# Fitting a helical minibinder to an archaeal protease domain

A tryptophan sits on one of the target's strands, offering its broad ring to an approaching helix. Nearby are a lysine and a patch of leucine, proline, isoleucine and alanine. This site belongs to a putative ATP-dependent zinc protease domain-containing protein from a Candidatus Woesearchaeota archaeon, and the sequence used here may be just one domain of it.

Target sequence: MEKRAVYKGKSVVGLVEDVTVFGKNKGKKLRARIDTGATKSSIDKDLVKELGIGPVIGKRWVKSAHGTTLRPVVKIKIKLSKRKMNYKFTIADRKHMRYKILIGQNILQKHFLIDPSK

Starting minibinder, 65 residues: MTPFQKELTRLFNEADRVGYSKRIRQAIIDLLDRYHNAGKLSKGARDFTLFHNPLLAKQAREAAQ

Modelled complex:
């Protein structure tokens, strides 16, 4: 069957996608986890420092499997499935996680549909 | 909310309202260090909280020297 890239005006993404993250003076292409179980998107703190991302524009208490923390919020330009837009991310400690970027519901609900077989 | 979460939220709300003065930043650092030293806050969570304001992280580094 043909892979569907667009359905009803929305981009179709799988469970892992290439994302380009744009910082102050450089961008970086990474594999990101697409996570419908996450209300908010997150990015690893070391990647934020590497790319010079900021300023912090807010804060949010976030409960995860590893406990509850007060996370800074930043706005980051990313490219995901040919869409290049600014989105809010919480900064998290993802040092030991396989994916340094997690794309959650705040991004997915806008222009995306999920196909786990993709 | 836990007492830690209430105290930390109060300090950040005050900082947002009146600014991140050296005194308020030190109050945040002291709270984080108190809970970390008591075994109630991991080092990662302490360091991570410092990302909320760049002067906060700088002041914490300077205090550790």
């Amino acid at each position: 069957m043909e892979k569907r890239a667009v359905y009803k005006g929305k981009s179709v993404v799988g469970l892992v996608e290439d994302v380009t993250v744009f910082g102050k003076n450089k961008g970086k292409k990474l594999r990101a986890r697409i996570d419908t179980g996450a209300t908010k998107s997150s990015i690893d703190k070391d990647l934020v420092k590497e790319l010079g991302i900021g300023p912090v524009i807010g804060k949010r208490w976030v409960k995860s499997a590893h406990g509850t923390t007060l996370r800074p919020v930043v706005k980051i330009k990313i490219k995901l499935s040919k869409r290049k837009m600014n989105y809010k991310f919480t900064i998290a400690d993802r040092k030991h996680m396989r994916y340094k970027i997690l794309i959650g519901q705040n991004i997915l609900q806008k222009h995306f549909l999920i196909d786990p077989s993709k | 909310m836990t007492p830690f979460q209430k105290e930390l939220t109060r300090l950040f709300n005050e900082a947002d309202r009146v600014g991140y003065s050296k005194r308020i930043r030190q109050a945040i650092i002291d709270l984080l260090d108190r809970y970390h030293n008591a075994g109630k806050l991991s080092k990662g969570a302490r360091d991570f909280t410092l990302f909320h304001n760049p002067l906060l992280a700088k002041q914490a580094r300077e205090a550790a020297q």

Every structure and ranking here comes from prediction, with no measured affinity behind it.

The starting binder met the target with two helices. On helix 1, Q5 and L8 lay against that tryptophan, target W61, and T9 hydrogen-bonded to it, while F12 and D16 met target K59. On helix 3, F48, F51 and H52 covered the region around target L70, R71, P72 and I91. A script chose the substitutions, applying each step to the best design so far. All substitutions were in the binder.

## The edge beside target K45 and I91

Step 1 was F51->W, at a helix 3 phenylalanine that rested against target K45 and I91. The design ranked far higher, and W51 was carried forward. The tryptophan kept the same partners, while binder L8 lost contact with target L70. The larger ring may have covered the isoleucine and the lysine's hydrocarbon stem more fully, though the contacts alone did not explain so large a gain.

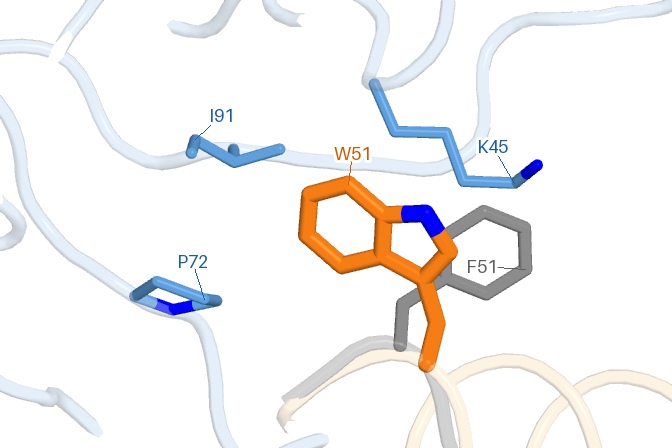
F51->W near target K45, P72 and I91, with the old binder laid onto the new pose, the old side chain in gray, the new one in orange and target residues in blue. Dashes in these pictures mark polar contacts in a single prediction; the text goes by what most predictions agree on, which may be fewer bonds.

## The strands around target W61 and L70

Step 2 combined Q5->R/L8->H/D16->N on helix 1. Q5 and L8 had touched target W61, and D16 had formed a salt bridge with target K59. The variant ranked far lower and was dropped. It could not be placed reliably on the target, so its contacts were unknown. Losing the charge pair and making the leucine position more polar were both plausible costs.

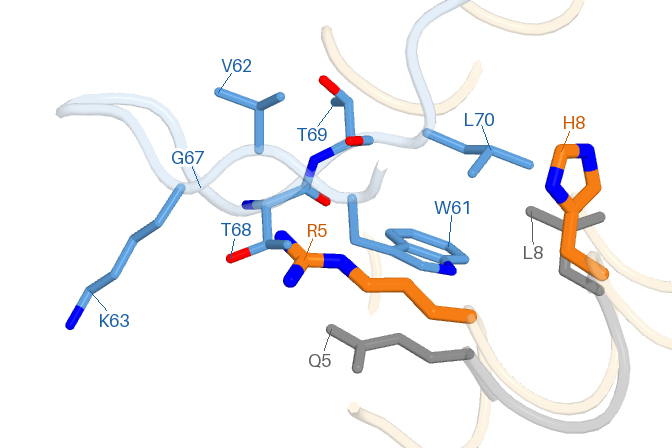
Q5->R and L8->H near target W61, T68 and L70, with the variant laid onto the earlier design's pose.

Step 3 made G44->S/A45->K/H52->V on helix 3. G44 had no regular partner, and A45 only grazed target T69. H52 nestled among target K59, L70, R71 and P72 and hydrogen-bonded to the L70 backbone. This design also ranked far lower, with an uncertain docking arrangement. A valine side chain cannot form that hydrogen bond, making it a likely culprit, although the other substitutions may have contributed.

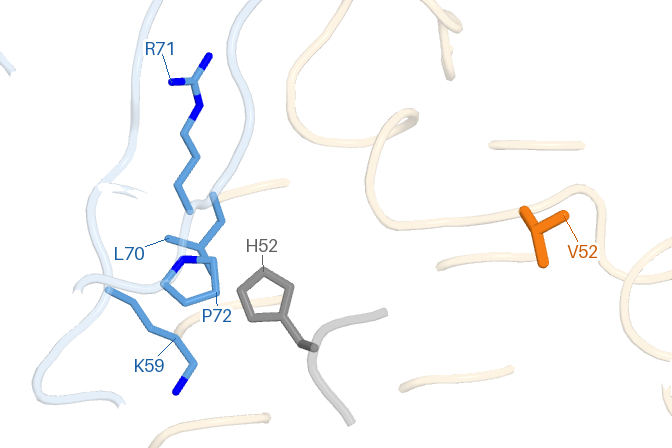
H52->V near target K59, L70, R71 and P72, overlaid on the earlier design's pose.

Step 4, A27->K, changed a helix 2 alanine that made no lasting contact with the target. The ranking stayed about level, and the substitution was not kept. The lysine found no partner either, suggesting that its length and charge were accommodated away from the interface.

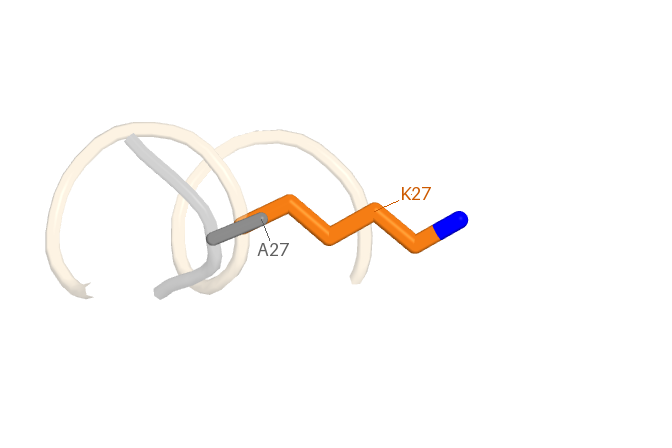
A27->K, with no target residue close enough to be drawn.

In step 5, F12->L replaced the helix 1 ring that lay across target K59 and L70. The result ranked far lower. Leucine only brushed those residues, and binder H52 lost its packing against target L70 and R71. Being hydrophobic was apparently not enough here: the broad ring probably both filled space and helped seat the histidine from helix 3.

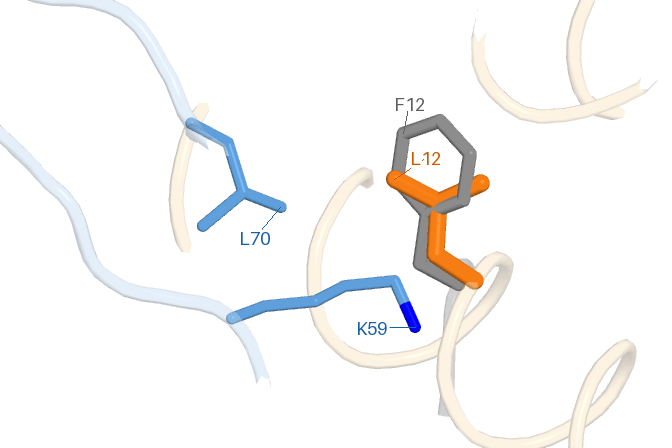
F12->L beside target K59 and L70.

Step 6 tried R25->K/A45->K/H52->V. R25 on helix 2 had no stable target contact, A45 skimmed target T69, and H52 held the backbone of target L70 while touching the residues around it. The design ranked far lower and yielded no dependable complex. Its resemblance to step 3 pointed to the shared A45->K and H52->V, without separating them.

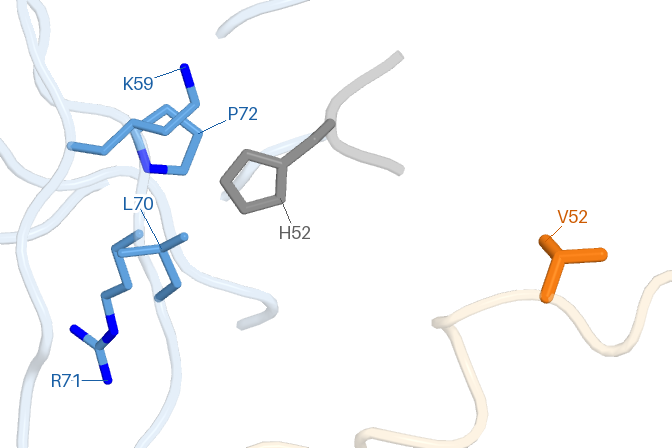
H52->V among target K59, L70, R71 and P72, superimposed on the earlier design's pose.

Step 7 introduced Q5->E/D16->E/R61->K. Q5 had leaned on target W61, D16 had paired with target K59, and R61 on helix 3 had no consistent partner. The combination ranked far lower. Yet E5 still touched the tryptophan, E16 kept the salt bridge and also packed against the lysine, and binder H52 gained a hydrogen bond to that same lysine. These contacts did not account for the fall, a reminder that extra interactions need not improve a prediction.

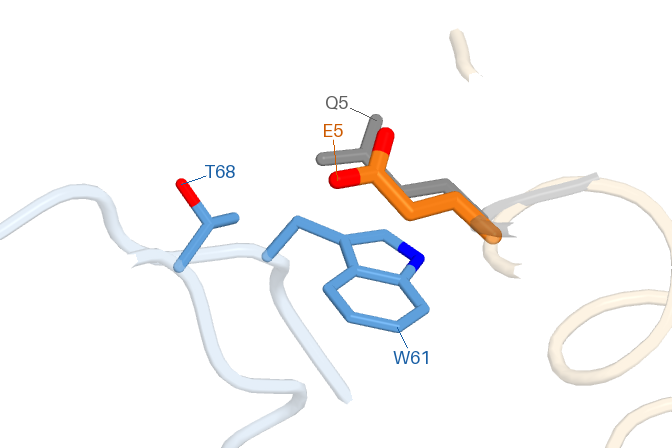
Q5->E beside target W61 and T68.

Step 8 was R17->A, at a helix 1 arginine that did not steadily engage the target. It ranked about the same, so the best design so far still carried only F51->W. The alanine made no contact, and binder F48 lost its touch on target D93. Neither the arginine nor that contact seemed to matter much.

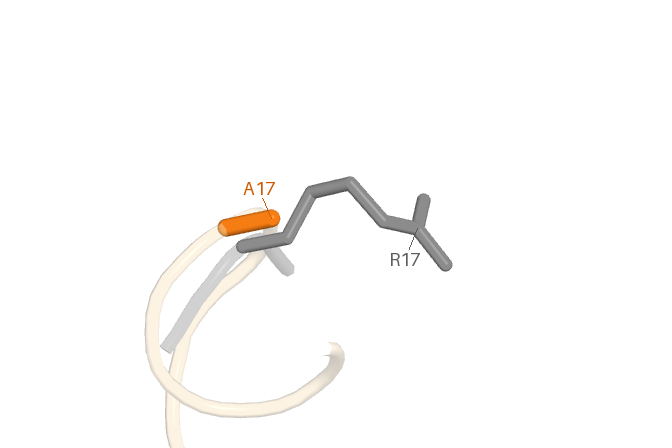
R17->A, with no target residue near enough to show.

## The patch around target P72, I91 and A92

Step 9 made F48->L on helix 3. In the best design so far, this ring spread across target K45, R71, P72, I91, A92 and D93. The variant ranked lower. Leucine retained only P72, I91 and A92, although binder L8 regained target L70 and binder N13 formed a hydrogen bond to target K59. Those additions apparently could not make up for the smaller side chain's reduced coverage.

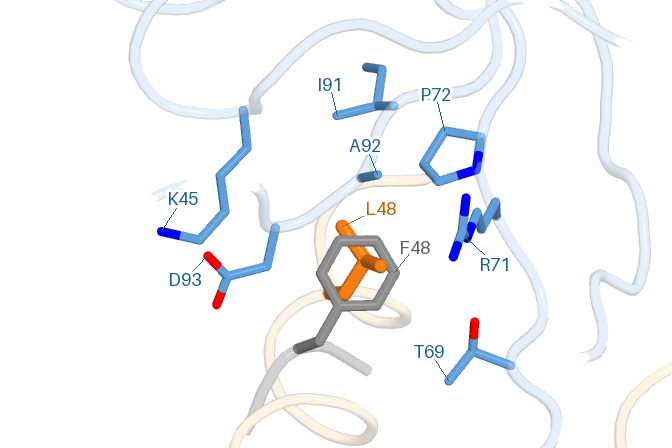
F48->L amid target K45, R71, P72, I91, A92 and D93.

Step 10 joined Q5->E/D16->E/F48->L, altering a neighbor of target W61, the acid paired with target K59 and the ring over the patch. It ranked far lower. The glutamates preserved the tryptophan contact and salt bridge, L48 touched target R71, P72, I91 and A92, binder N13 hydrogen-bonded to target K59, and binder W51 reached target V48. The fall was steeper than with F48->L alone, which together with step 7 suggested a cost from one or both glutamates.

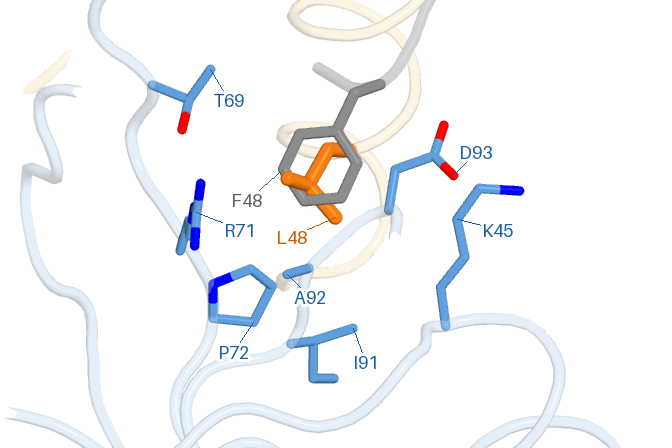
F48->L with target T69, R71, P72, I91 and A92 nearby.

Step 11 applied R46->Y/W51->F/H52->T to helix 3. R46 had no persistent partner, W51 lay against target K45 and I91, and H52 supplied the hydrogen bond to target L70. The design ranked far lower, and its placement was unreliable. It reversed the substitution from step 1, and threonine was probably too short to stand in for histidine. The tyrosine's own effect could not be read.

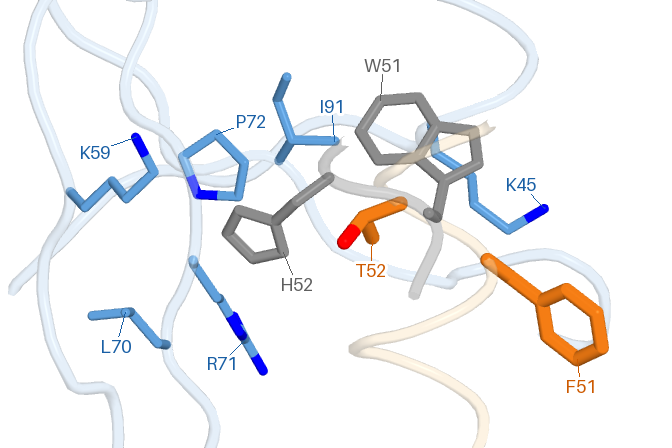
H52->T and W51->F near target K45, K59, L70, R71, P72 and I91.

In step 12, F48->D put an aspartate in place of the ring covering target P72, I91, A92 and their neighbors. This ranked far lower, leaving no trustworthy model of the complex. Although target R71 might have offered a charge partner, a short acid was likely ill suited to a largely nonpolar patch bordered by target D93.

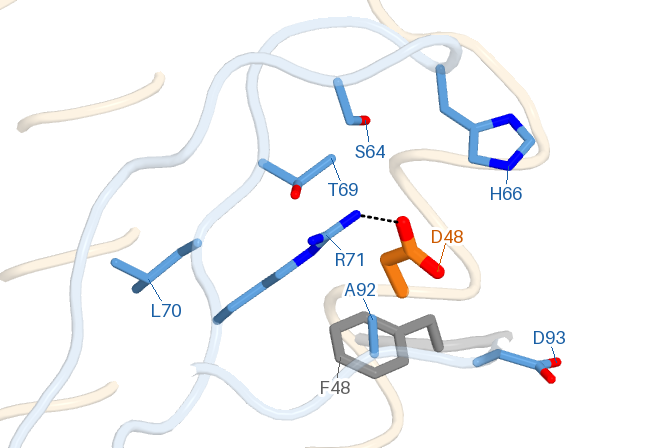
F48->D near target T69, L70, R71, A92 and D93.

Step 13 was L8->I/D16->Y/F48->Y. L8 had touched target W61, D16 had bridged to target K59, and F48 had covered the patch. The variant ranked far lower and did not settle convincingly on the target. Possible causes included the missing salt bridge, isoleucine's different branching and a hydroxyl with nowhere to fit at position 48, but none was tested alone.

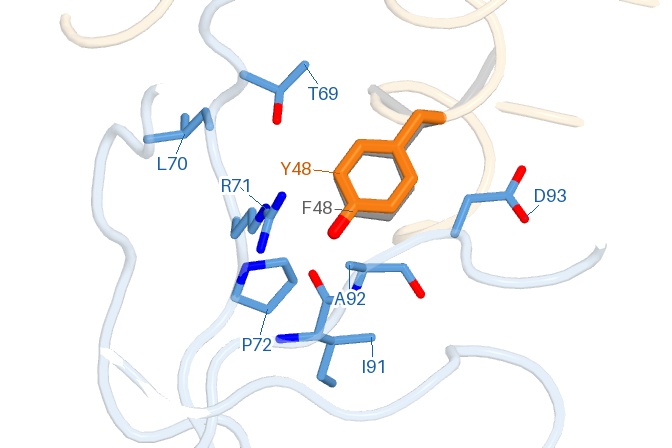
F48->Y near target R71, P72, I91 and A92, with the variant laid onto the earlier design's pose.

Step 14 brought together L8->Q/Y20->F/W51->Q. L8 adjoined target W61, the loop residue Y20 made glancing contact with target K59, and W51 covered target K45 and I91. Again the design ranked far lower, with its position on the target in doubt. Polar glutamines probably removed useful hydrophobic surface from both contacting helices, while the effect of Y20->F remained unknown.

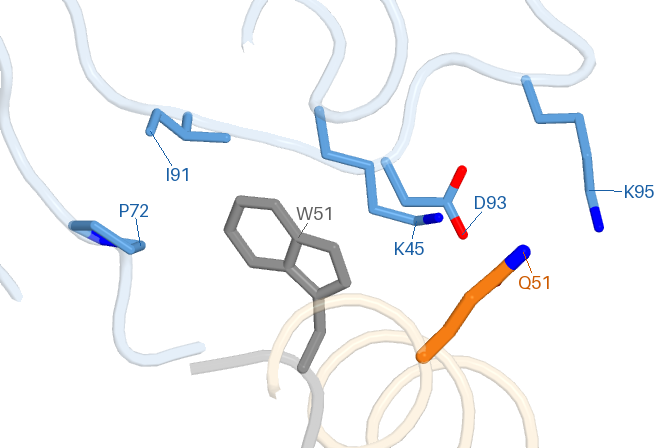
W51->Q near target K45, P72 and I91, overlaid on the earlier design's pose.

Step 15 tried F48->V, at the ring that stretched from target R71 and P72 to I91 and A92. It ranked far lower. Valine touched target K45, R71, A92 and D93 but missed P72 and I91. Binder W51 also lost target I91 and picked up target K49, while binder L8 regained target L70. The short, branched side chain seemed to leave the hydrophobic middle of the patch poorly covered.

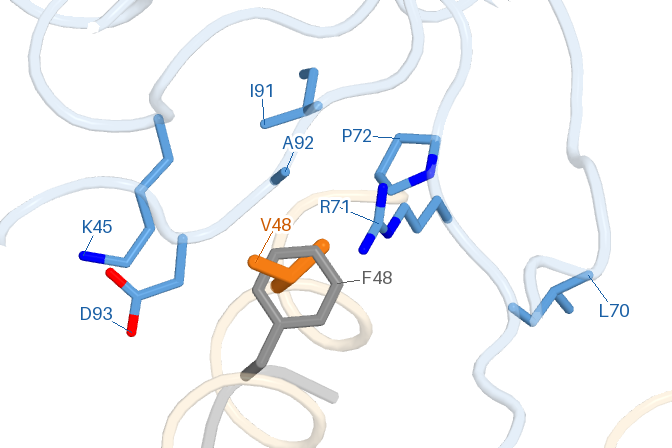
F48->V among target K45, R71, P72, I91, A92 and D93.

## Along helix 3 and its neighbors

Step 16 combined K40->R/R46->Y/P54->A. K40 sat in a loop, R46 and P54 sat in helix 3, and none had sustained contact with the target. The design ranked far higher and became the best design so far, carrying all three substitutions alongside W51.

The new side chains made no steady target contacts either, but the interface shifted. Binder L8 gained target L70, N13 hydrogen-bonded to target K59, and W51 reached target P72. Meanwhile F48 let go of target K45 and D93, and H52 of target K59. Proline lacks the backbone hydrogen needed for regular helical bonding, so alanine may have let helix 3 sit better. That remained an inference, since no substitution was isolated.

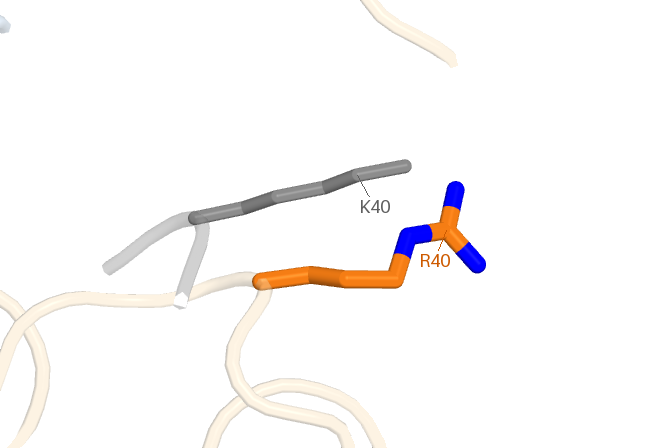
K40->R, with no target residue within drawing distance.

Step 17 made L8->K/F12->Y/Q59->L. L8 now touched target W61 and L70, and F12 touched target K59 and L70. Binder Q59, on helix 3, rested on the target loop at P55 and V56 and hydrogen-bonded to the V56 backbone. The variant ranked far lower, without a credible docked structure. Adding polarity around target L70 and removing the glutamine's hydrogen bond could each have hurt.

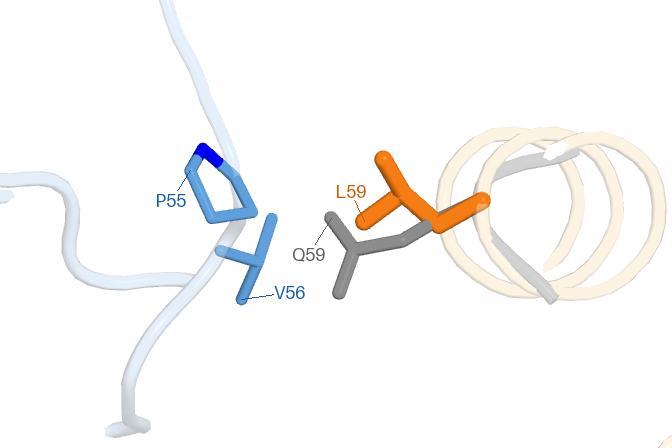
Q59->L beside target P55 and V56, superimposed on the earlier design's pose.

Step 18 applied F48->L to the updated design, where the ring contacted target T69, R71, P72, I91 and A92. This time it ranked far lower. Leucine held only T69 and A92. The penalty exceeded that in step 9, suggesting that the adjusted interface depended even more on the ring's reach.

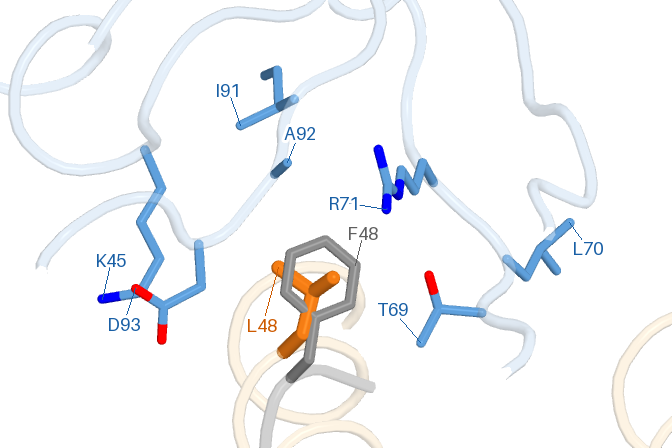
F48->L near target T69, R71, I91 and A92.

## What the target asks of a binder

The best design overall came from step 16. It carried K40->R/R46->Y/F51->W/P54->A, ranked far higher than the start and had a confidently predicted interface.

Final sequence: MTPFQKELTRLFNEADRVGYSKRIRQAIIDLLDRYHNAGRLSKGAYDFTLWHNALLAKQAREAAQ

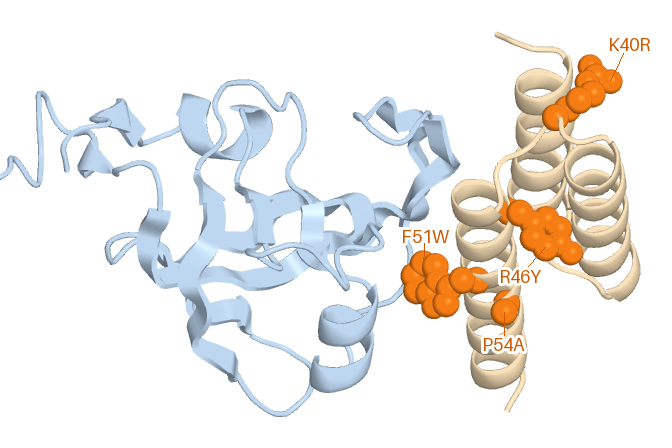
The whole final complex, with the target in pale blue, the binder in pale orange and side chains that differ from the start as orange spheres.

The predictions favored a cluster of rings on binder helix 3. F48 covered the patch around target P72, I91 and A92, where leucine, valine and aspartate each ranked lower. Tryptophan at position 51 outranked phenylalanine beside target K45 and I91. H52 combined packing with a hydrogen bond to the target L70 backbone, and every variant lacking it ranked far lower, though all had other substitutions too. Further along, binder L55, L56 and Q59 met target V56, but their individual contributions went untested.

On helix 1, the predictions favored phenylalanine over leucine at position 12, against target K59 and L70. The best design also kept Q5, L8 and T9 around target W61, with N13 and D16 providing a hydrogen bond and a salt bridge to target K59. Support for Q5, L8 and D16 came only from combined substitutions, and T9 and N13 were never varied.

For stronger predicted binding, the pattern was to keep the broad rings and their hydrogen-bonding neighbors, and to avoid smaller or charged side chains at the hydrophobic contacts. Positions outside the interface deserved attention too, since R40, Y46 and A54 together brought a large gain without steadily touching the target.